Nanobody design against an EssD-like domain from Rotaria

A tyrosine on one of the target's beta strands stands out at this site, offering both an aromatic face and hydrogen-bonding groups to the binder's CDR2 loop. The target is a type VII secretion system EssD-like domain-containing protein from Rotaria sp. Silwood2, possibly just one domain of it, and the binder is a 112-residue nanobody. All structures and binding effects here come from computation, and none is an experimental result.

Target sequence: MGLSGTVNGKEINKNLFYENANKLEVCHINNDAMGSIKEIYTEPNSKRVQYIYAVIHRRHLDTGSEVSKKCRKILKESYNYVEGDACGHIIARRLGGTGNDIKNLFPQNSQVNNTTYKSMEARVYNHVKSGTGCYTEMHVRLDYDDSNNHSTIEKRPYRIIYLIVFKDAHGQTIRIEADCEENPKSSPTDKLATENVVVLSVSEP

Starting nanobody: EVQLVESGGGLVQAGGSLRLSCVASGITIDGSTMAWYRQPPGNERDWVATIGVLKTEYADSVKGRFTVSRDNAKNTLYLQMNSLEPEDTATYYCWDDNHRIWGQGTLVTVSS

Structure prediction before any mutation:
């Protein structure tokens, strides 16, 4: 269980992934103003980030920025940060993700799921670097648990889901990958979930 | 050669309609963040609309009158312009932000 379904990387038929998007505000980002990030979808009231869409080209590789001191403070004070969390990038620094805008950052459990994210980052990086004009389209969904926070909105995602479309220089889809990063609030020994990966199944056209 | 080519511009009376086309070659527009801009005579290029992966946004001045759509099978972006006003007179440009390519523009003239 987790997210499962047919997603065509060339179609708008990503309904399972984007099930709440029509209720959201979108910020369209032009001219690489936030590096590889092209669209950010936020809730109207809380301004929580629900989705990020990025397009990673070779010019974006290794152009991201470290988390700024201002953003570290905001995460620690306003994002349900727990002791021991890192300040994590949603779109990786190596993939052109900024650390200077809170909308690309989240409180990240520093003890789990780093291997999954690093593997995904490397596959994207290597694809974009190895082929002239090759690029990726990265769809990111952040999931939140609202069941426990009656007086405040939860801004720490408990998991992040990635849907990644690998493209050649002409925009033809080569493959589609899905990955999930769990982000529990506790150490692995306290609240480790047994289900660590959600995979979307897609048919190639 | 990678390019975007706009067409469909022309002279139209106020209150009329036009549909602009932007045909891409050498790349696919599927999944691209794309936009329409316009440049009124003697002025800077102004944003008109952006079509993203899920949502399209419009400048306040065109909201309700203009509609952006795309046809991936034809590799074409459209701008349907209704209830045209003389203030809509401009050269209209297609922009593909993923590939960072401008079209050459198509002139729209709205007469009173």
């Amino acid at each position: 269980m987790g997210l499962s379904g047919t997603v065509n990387g060339k179609e708008i038929n990503k309904n399972l992934f984007y099930e709440n998007a029509n209720k959201l505000e979108v910020c369209h980002i032009n001219n690489d103003a936030m590096g590889s990030i092209k669209e950010i979808y936020t809730e109207p009231n809380s301004k929580r980030v629900q989705y990020i869409y990025a397009v990673i080209h070779r010019r974006h590789l290794d152009t991201g920025s470290e988390v700024s001191k201002k953003c570290r403070k905001i995460l620690k004070e306003s994002y349900n940060y727990v002791e021991g969390d890192a300040c994590g990038h949603i779109i990786a620094r190596r993939l052109g993700g900024t650390g200077n805008d809170i909308k690309n950052l989240f409180p990240q459990n520093s003890q789990v799921n780093n291997t999954t994210y690093k593997s995904m980052e490397a596959r994207v990086y290597n694809h974009v670097k190895s082929g002239t004009g090759c690029y990726t389209e990265m769809h990111v969904r952040l999931d939140y648990d609202d069941s426990n926070n009656h007086s405040t909105i939860e801004k720490r995602p408990y998991r992040i889901i990635y849907l990644i479309v690998f493209k050649d220089a002409h925009g033809q889809t080569i493959r589609i990958e899905a990955d999930c990063e769990e982000n529990p609030k506790s150490s692995p020994t306290d609240k480790l979930a047994t289900e660590n990966v959600v995979v979307l199944s897609v048919s190639e056209p | 050669e990678v390019q975007l080519v706009e067409s469909g511009g022309g002279l139209v009376q106020a209150g009329g309609s036009l549909r602009l086309s932007c045909v891409a070659s050498g790349i696919t527009i599927d999944g691209s963040t794309m936009a329409w801009y316009r440049q009124p005579p003697g002025n800077e290029r102004d944003w008109v609309a952006t079509i993203g992966v899920l949502k399209t946004e419009y400048a306040d001045s065109v909201k309700g009158r203009f509609t952006v759509s795309r046809d991936n099978a034809k590799n074409t972006l459209y701008l349907q312009m209704n209830s045209l006003e003389p203030e809509d007179t401009a050269t209209y440009y297609c922009w593909d932000d993923n590939h960072r390519i401008w079209g050459q523009g198509t002139l729209v003239t709205v007469s009173s």

Numbering runs sequentially along each chain, with no antibody scheme. That tyrosine is target Tyr41, initially contacted by binder Val53, Leu54 and Lys55. CDR1 lies near target His170, while CDR3 reaches toward target Asp32, Lys38 and Tyr135. Every replacement is in the binder, and each step is compared with the working design, meaning the best so far.

Step 1. Asp30Phe + Lys55Arg makes predicted binding much weaker. In CDR1, Asp30 only grazes target Glu137 and Lys167. In CDR2, Lys55 hydrogen bonds to the backbone of target Asn22 and Leu24 and rests against Asn22, Val26 and Tyr41. The variant yields no reliable complex. Arginine's broader tip may fit poorly, or phenylalanine may dislike its charged surroundings, but the two cannot be separated.

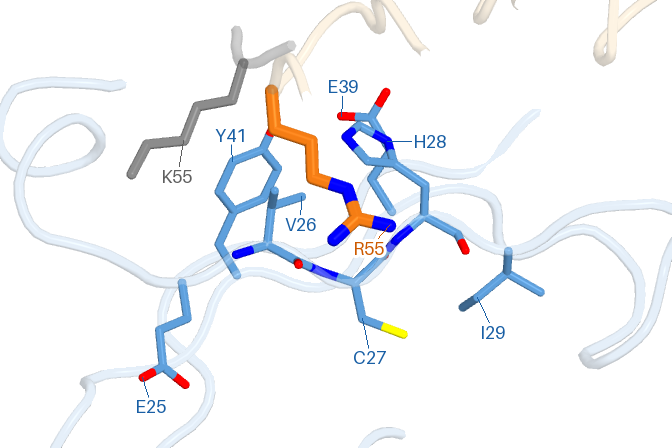
Lys55Arg overlaid on the earlier complex near target Val26, Glu39 and Tyr41, with the old side chain gray, the new one orange and target residues blue. The close-ups each come from a single predicted structure, whose polar contacts are dashed; the description keeps to bonds found in a majority of the models.

Step 2. With Thr28Asn + Asp97Leu, the predicted effect is strongly negative. Thr28 in CDR1 shares a main-chain hydrogen bond with target His170 and touches Gly171. Asp97 in CDR3 forms a salt bridge with target Lys38, hydrogen bonds to the Asn31 backbone and lies against Asn30. No dependable arrangement emerges for the variant. Leucine can make neither of aspartate's polar interactions, so it is a plausible suspect.

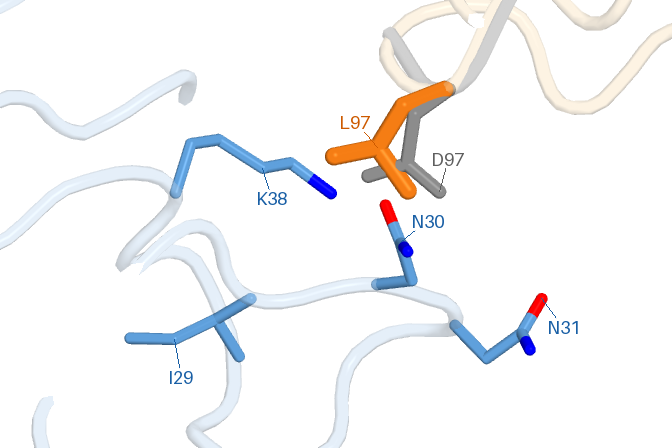
Asp97Leu overlaid on the earlier complex beside target Asn30, Asn31 and Lys38.

Step 3. Lys55Tyr + Asn98Thr underperforms badly in silico. Tyrosine removes the flexible amine that reaches the backbone of target Asn22 and Leu24. Threonine puts a branched side chain into CDR3, where Asn98 touches target Val55 and makes a backbone hydrogen bond to His57. The variant's placement is too uncertain to interpret, and either change could be responsible.

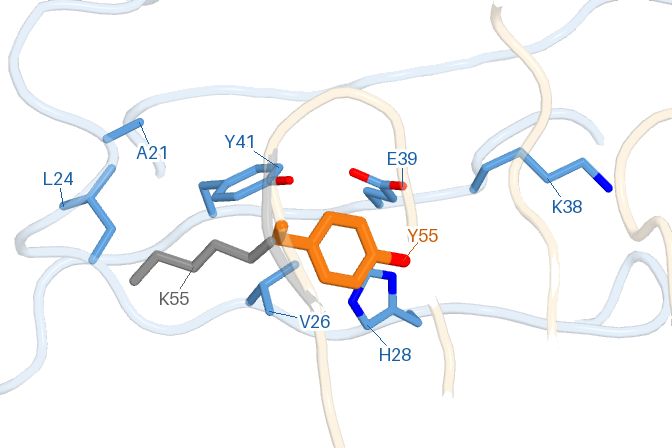
Lys55Tyr overlaid on the earlier complex near target Leu24, Val26 and Tyr41.

Step 4. Thr28Asn alone is a better predicted binder and becomes the working design. Asn28 still lies against target Gly171 and now hydrogen bonds to its backbone, while the bonds from binder positions 26 and 28 to His170 disappear. An amide suits exposed loop backbone, although this exchange does not fully explain the gain. The result also points to Asp97Leu as the likely problem in step 2.

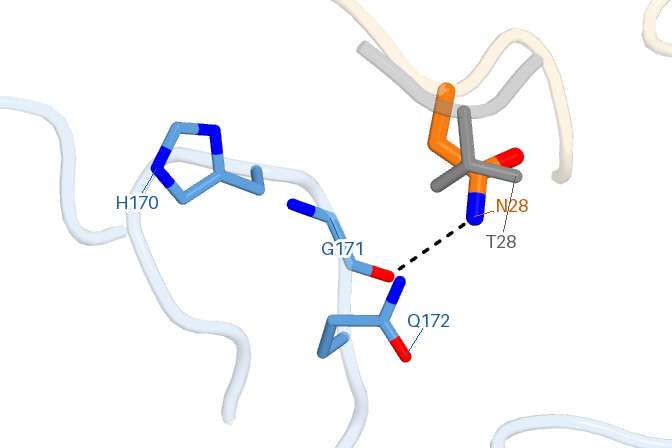
Thr28Asn beside target His170, Gly171 and Gln172.

Step 5. Leu54Thr sharply decreases predicted affinity. Leu54 nestles against target Tyr18 and Tyr41, and its backbone hydrogen bonds to Tyr41. With threonine, the model cannot settle on a binding arrangement. Perhaps the smaller side chain leaves too little nonpolar contact in CDR2 as the loop currently stands.

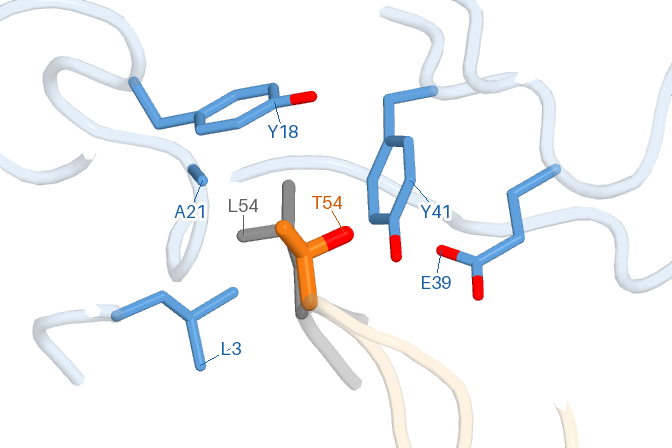
Leu54Thr overlaid on the earlier complex near target Tyr18, Ala21 and Tyr41.

Step 6. Leu54Phe gives weaker predicted binding. The ring keeps leucine's contacts and also reaches target Ala21. Elsewhere, binder Asn98 and His99 gain hydrogen bonds to target Tyr53 and Tyr135, respectively, but binder Asn28 and Asp97 lose theirs to the backbone of Gly171 and Asn31. The extra bulk may be accommodated at the other loops' expense.

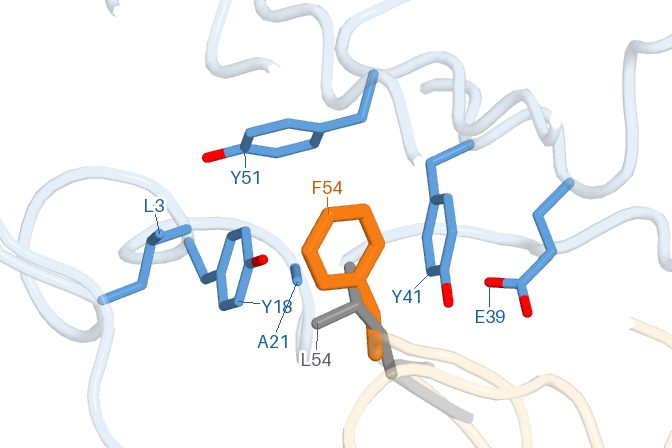
Leu54Phe among target Tyr18, Ala21 and Tyr41.

Step 7. Leu54Thr + Glu57Gln is a far poorer predicted binder, with no trustworthy complex. Besides shrinking the side chain against target Tyr18 and Tyr41, it neutralizes Glu57, a CDR2 residue resting on target Val26 and His28. Leu54Thr already does badly alone, so all we learn about glutamine is that it offers no rescue.

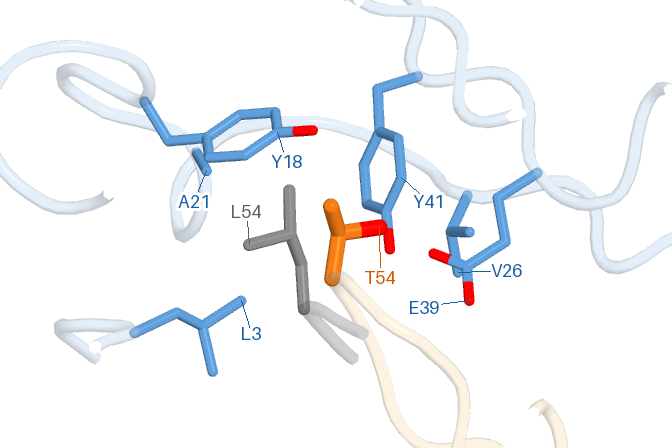
Leu54Thr overlaid on the earlier complex near target Tyr18, Val26 and Tyr41.

Step 8. For Thr33Asn + Asp97Thr, predicted affinity decreases steeply. In the working design, Thr33 of CDR1 only brushes target Asn30, Lys38 and Glu39, whereas Asp97 retains its bonds to Lys38 and Asn31. The variant has no convincing fit. As in step 2, losing the carboxylate could be the cause, though Thr33Asn may contribute.

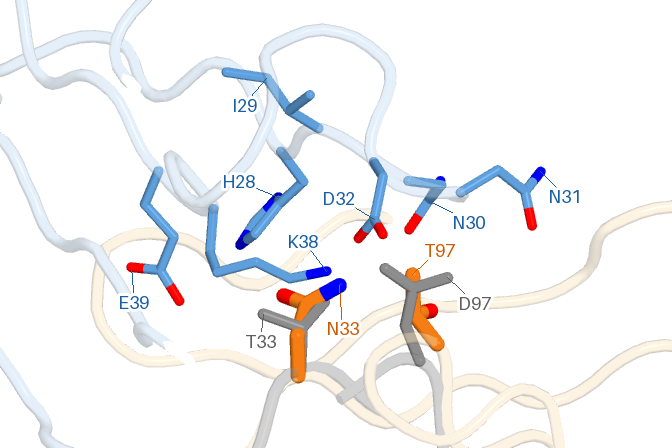
Asp97Thr + Thr33Asn overlaid on the earlier complex near target Asn30, Asn31, Lys38 and Glu39.

Step 9. Gly52Leu + Leu54Thr outperforms the working design in silico, and both replacements carry forward. Gly52 hardly reaches target His28 and Glu39, but leucine lies against both. Thr54 contacts target Tyr18, Ala21 and Tyr41, keeping the backbone bond to Tyr41 and adding a side-chain one.

The nanobody also shifts. Binder Gly26 and Asp30 gain backbone bonds to target His170 and Lys167, respectively, and Ile27 meets His170. Binder Asn28 loses its bond to Gly171, Lys55 its bond to Asn22, and Thr50 its contact with His28. Comparison with step 5 shows that Leu52 rescues Thr54, possibly by supplying nonpolar contact and reseating the loop. Leu52 is not tested without Thr54.

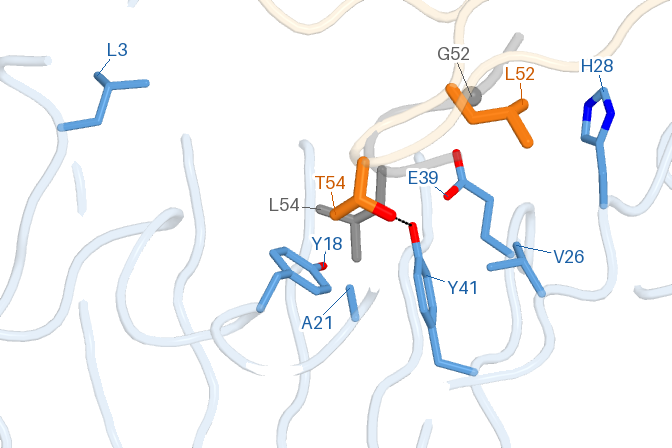
Gly52Leu + Leu54Thr against target Tyr18, His28, Glu39 and Tyr41.

Step 10. Thr54Val + Asn98Trp has a large negative predicted effect and leaves the binding mode unresolved. Valine matches threonine's shape but lacks the hydroxyl that bonds to target Tyr41. Tryptophan is much larger than Asn98, which now hydrogen bonds to target Glu137 as well as contacting Val55 and His57. Lost bonding and crowding are both plausible.

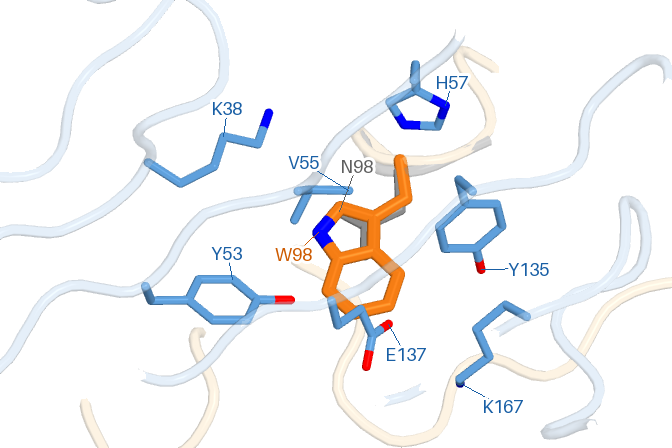
Asn98Trp overlaid on the earlier complex near target Val55, His57 and Glu137.

Step 11. Predicted binding is far weaker with Arg100Asp. Arg100 in CDR3 forms a salt bridge with target Asp32 and lies along Arg59 despite their like charges. No credible complex forms with aspartate. Reversing the charge might seem to suit Arg59, but it probably sacrifices the salt bridge and puts two acids close together.

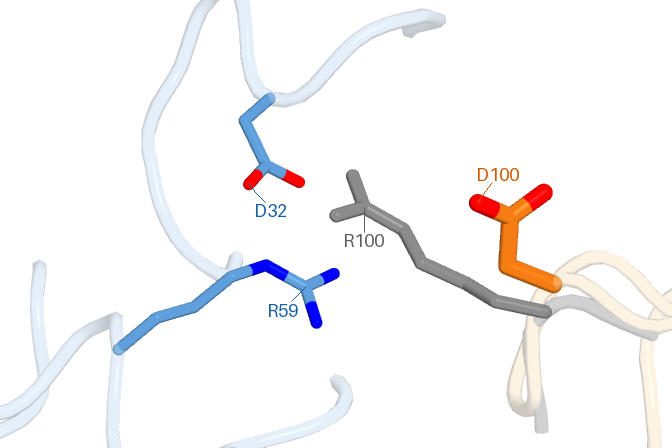
Arg100Asp overlaid on the earlier complex beside target Asp32 and Arg59.

Step 12. Leu52Arg makes a much poorer predicted binder, whose position on the target is doubtful. Leu52 sits against target His28 and Glu39. Arginine could in principle pair with Glu39, but target Lys38 is also nearby, and this spot appears to prefer compact nonpolar bulk to a long, charged chain.

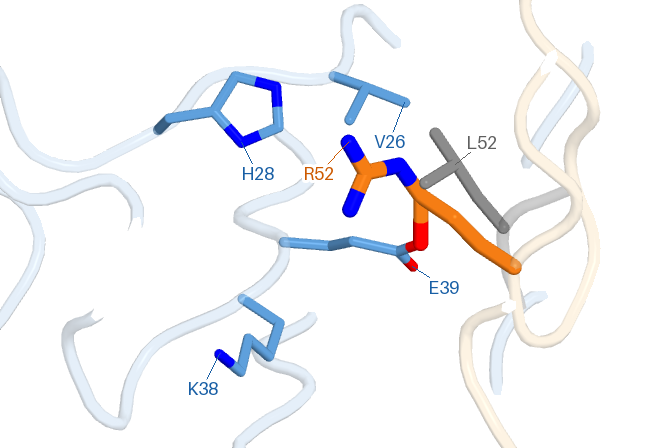
Leu52Arg near target Val26, His28, Lys38 and Glu39.

Step 13. Asp97Glu + His99Phe increases predicted affinity, and the pair joins the working design. The longer Glu97 hydrogen bonds to target His28 in place of aspartate's salt bridge with Lys38, so that bridge is evidently dispensable here. In CDR3, Phe99 gives up histidine's hydrogen bond to target Tyr135 but rests against both Tyr135 and His170, a reasonable setting for an aromatic ring. Binder Leu52 also gains contact with target Val26, and Lys55 with Tyr41, while Ile27 leaves His170. Neither replacement can be credited separately.

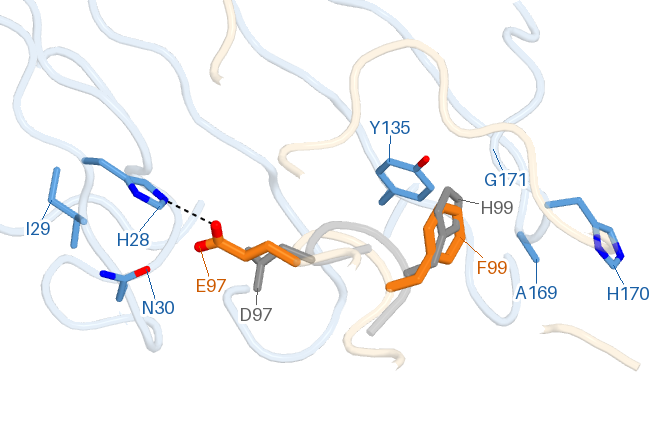
Asp97Glu + His99Phe near target His28, Asn30, Tyr135 and His170.

Step 14. Arg100Ser underperforms by a wide margin in silico, with no well-defined complex. Serine can neither form the salt bridge to target Asp32 nor match arginine's reach along Arg59. Since a neutral residue also fares badly, repulsion alone is unlikely to explain step 11. Arginine's own contacts seem to matter.

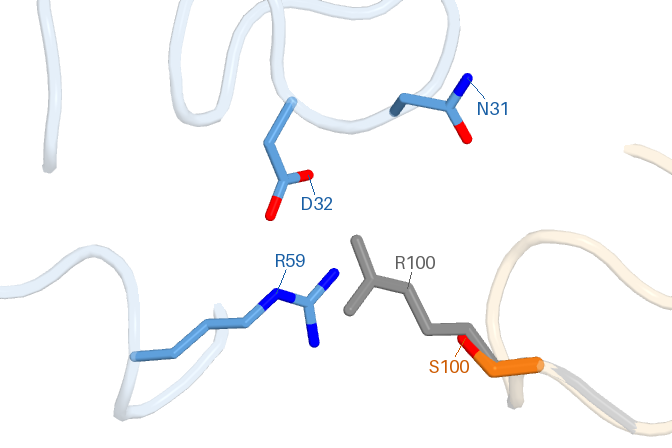
Arg100Ser overlaid on the earlier complex near target Asn31, Asp32 and Arg59.

Step 15. The predicted effect of Glu57Gln + Glu97Tyr is heavily negative. Glu57 now only skims target Val26 and His28, while Glu97 hydrogen bonds to His28. The variant cannot be placed reliably. A bulky ring replacing the acid is the likelier cause, consistent with steps 2 and 8, but Glu57Gln is never tested alone.

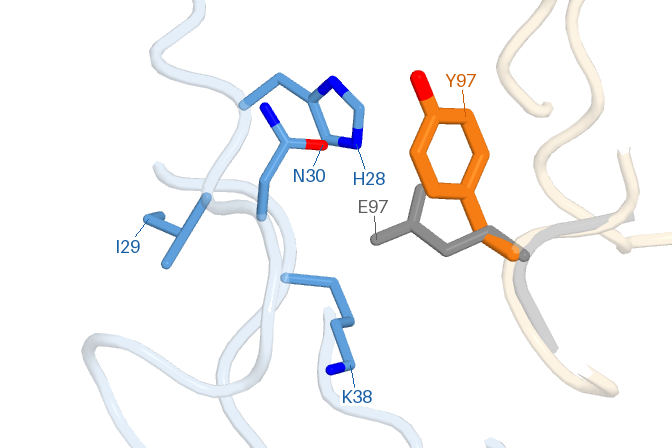
Glu97Tyr overlaid on the earlier complex near target His28, Asn30 and Lys38.

Step 16. With Asp30Ser + Thr50Arg, predicted binding is much weaker. Ser30 loses the backbone bond that Asp30 makes to target Lys167. Arg50 in CDR2, like threonine, scarcely meets target His28. Binder Leu52 and Glu97 both lose hold of His28, and Val53 leaves His139, while Arg100 gains a contact with Met34. The disturbance around His28 may explain the decline, but it cannot be assigned to one replacement.

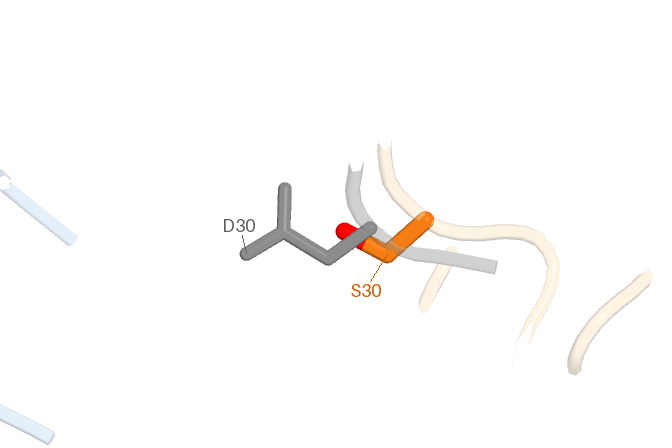
Asp30Ser, with no target residue close enough to be drawn.

The best design overall comes from step 13. It carries Thr28Asn + Gly52Leu + Leu54Thr + Asp97Glu + His99Phe and is a far better predicted binder than the start, with a confidently modelled interface.

Final nanobody: EVQLVESGGGLVQAGGSLRLSCVASGINIDGSTMAWYRQPPGNERDWVATILVTKTEYADSVKGRFTVSRDNAKNTLYLQMNSLEPEDTATYYCWDENFRIWGQGTLVTVSS

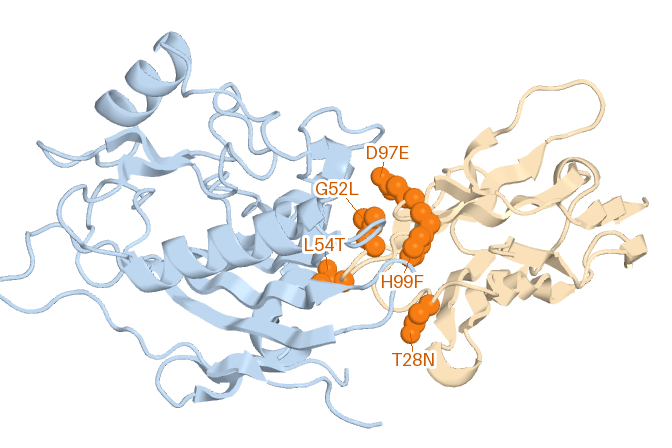
The whole final complex, with the target pale blue, the binder pale orange and side chains that differ from the start as orange spheres.

The predictions favor a CDR2 that fits closely around target Tyr41 and its neighbors. Leucine at binder position 52 covers target Val26, His28 and Glu39, and Val53 contacts Tyr18, Glu39, Tyr53 and His139. Thr54 bonds to Tyr41, but is favored only alongside Leu52. Lys55 reaches the backbone of target Ala21 and Leu24, although both replacements tried there come with a second change.

In CDR3, the models favor arginine at 100 facing target Asp32, and glutamate at 97 toward His28 together with phenylalanine at 99 against Tyr135 and His170. The small, polar Asn98 stays beside target Val55 and His57. CDR1 does well with asparagine at 28 next to target Gly171, and uses its backbone to bond with His170, Lys167 and Tyr53.

On these predictions, avoid aspartate or serine at 100, arginine at 52 and, at least while position 52 is glycine, threonine or phenylalanine at 54. Be wary of removing the acid at 97 or changing 55 and 98, though that evidence comes entirely from paired replacements.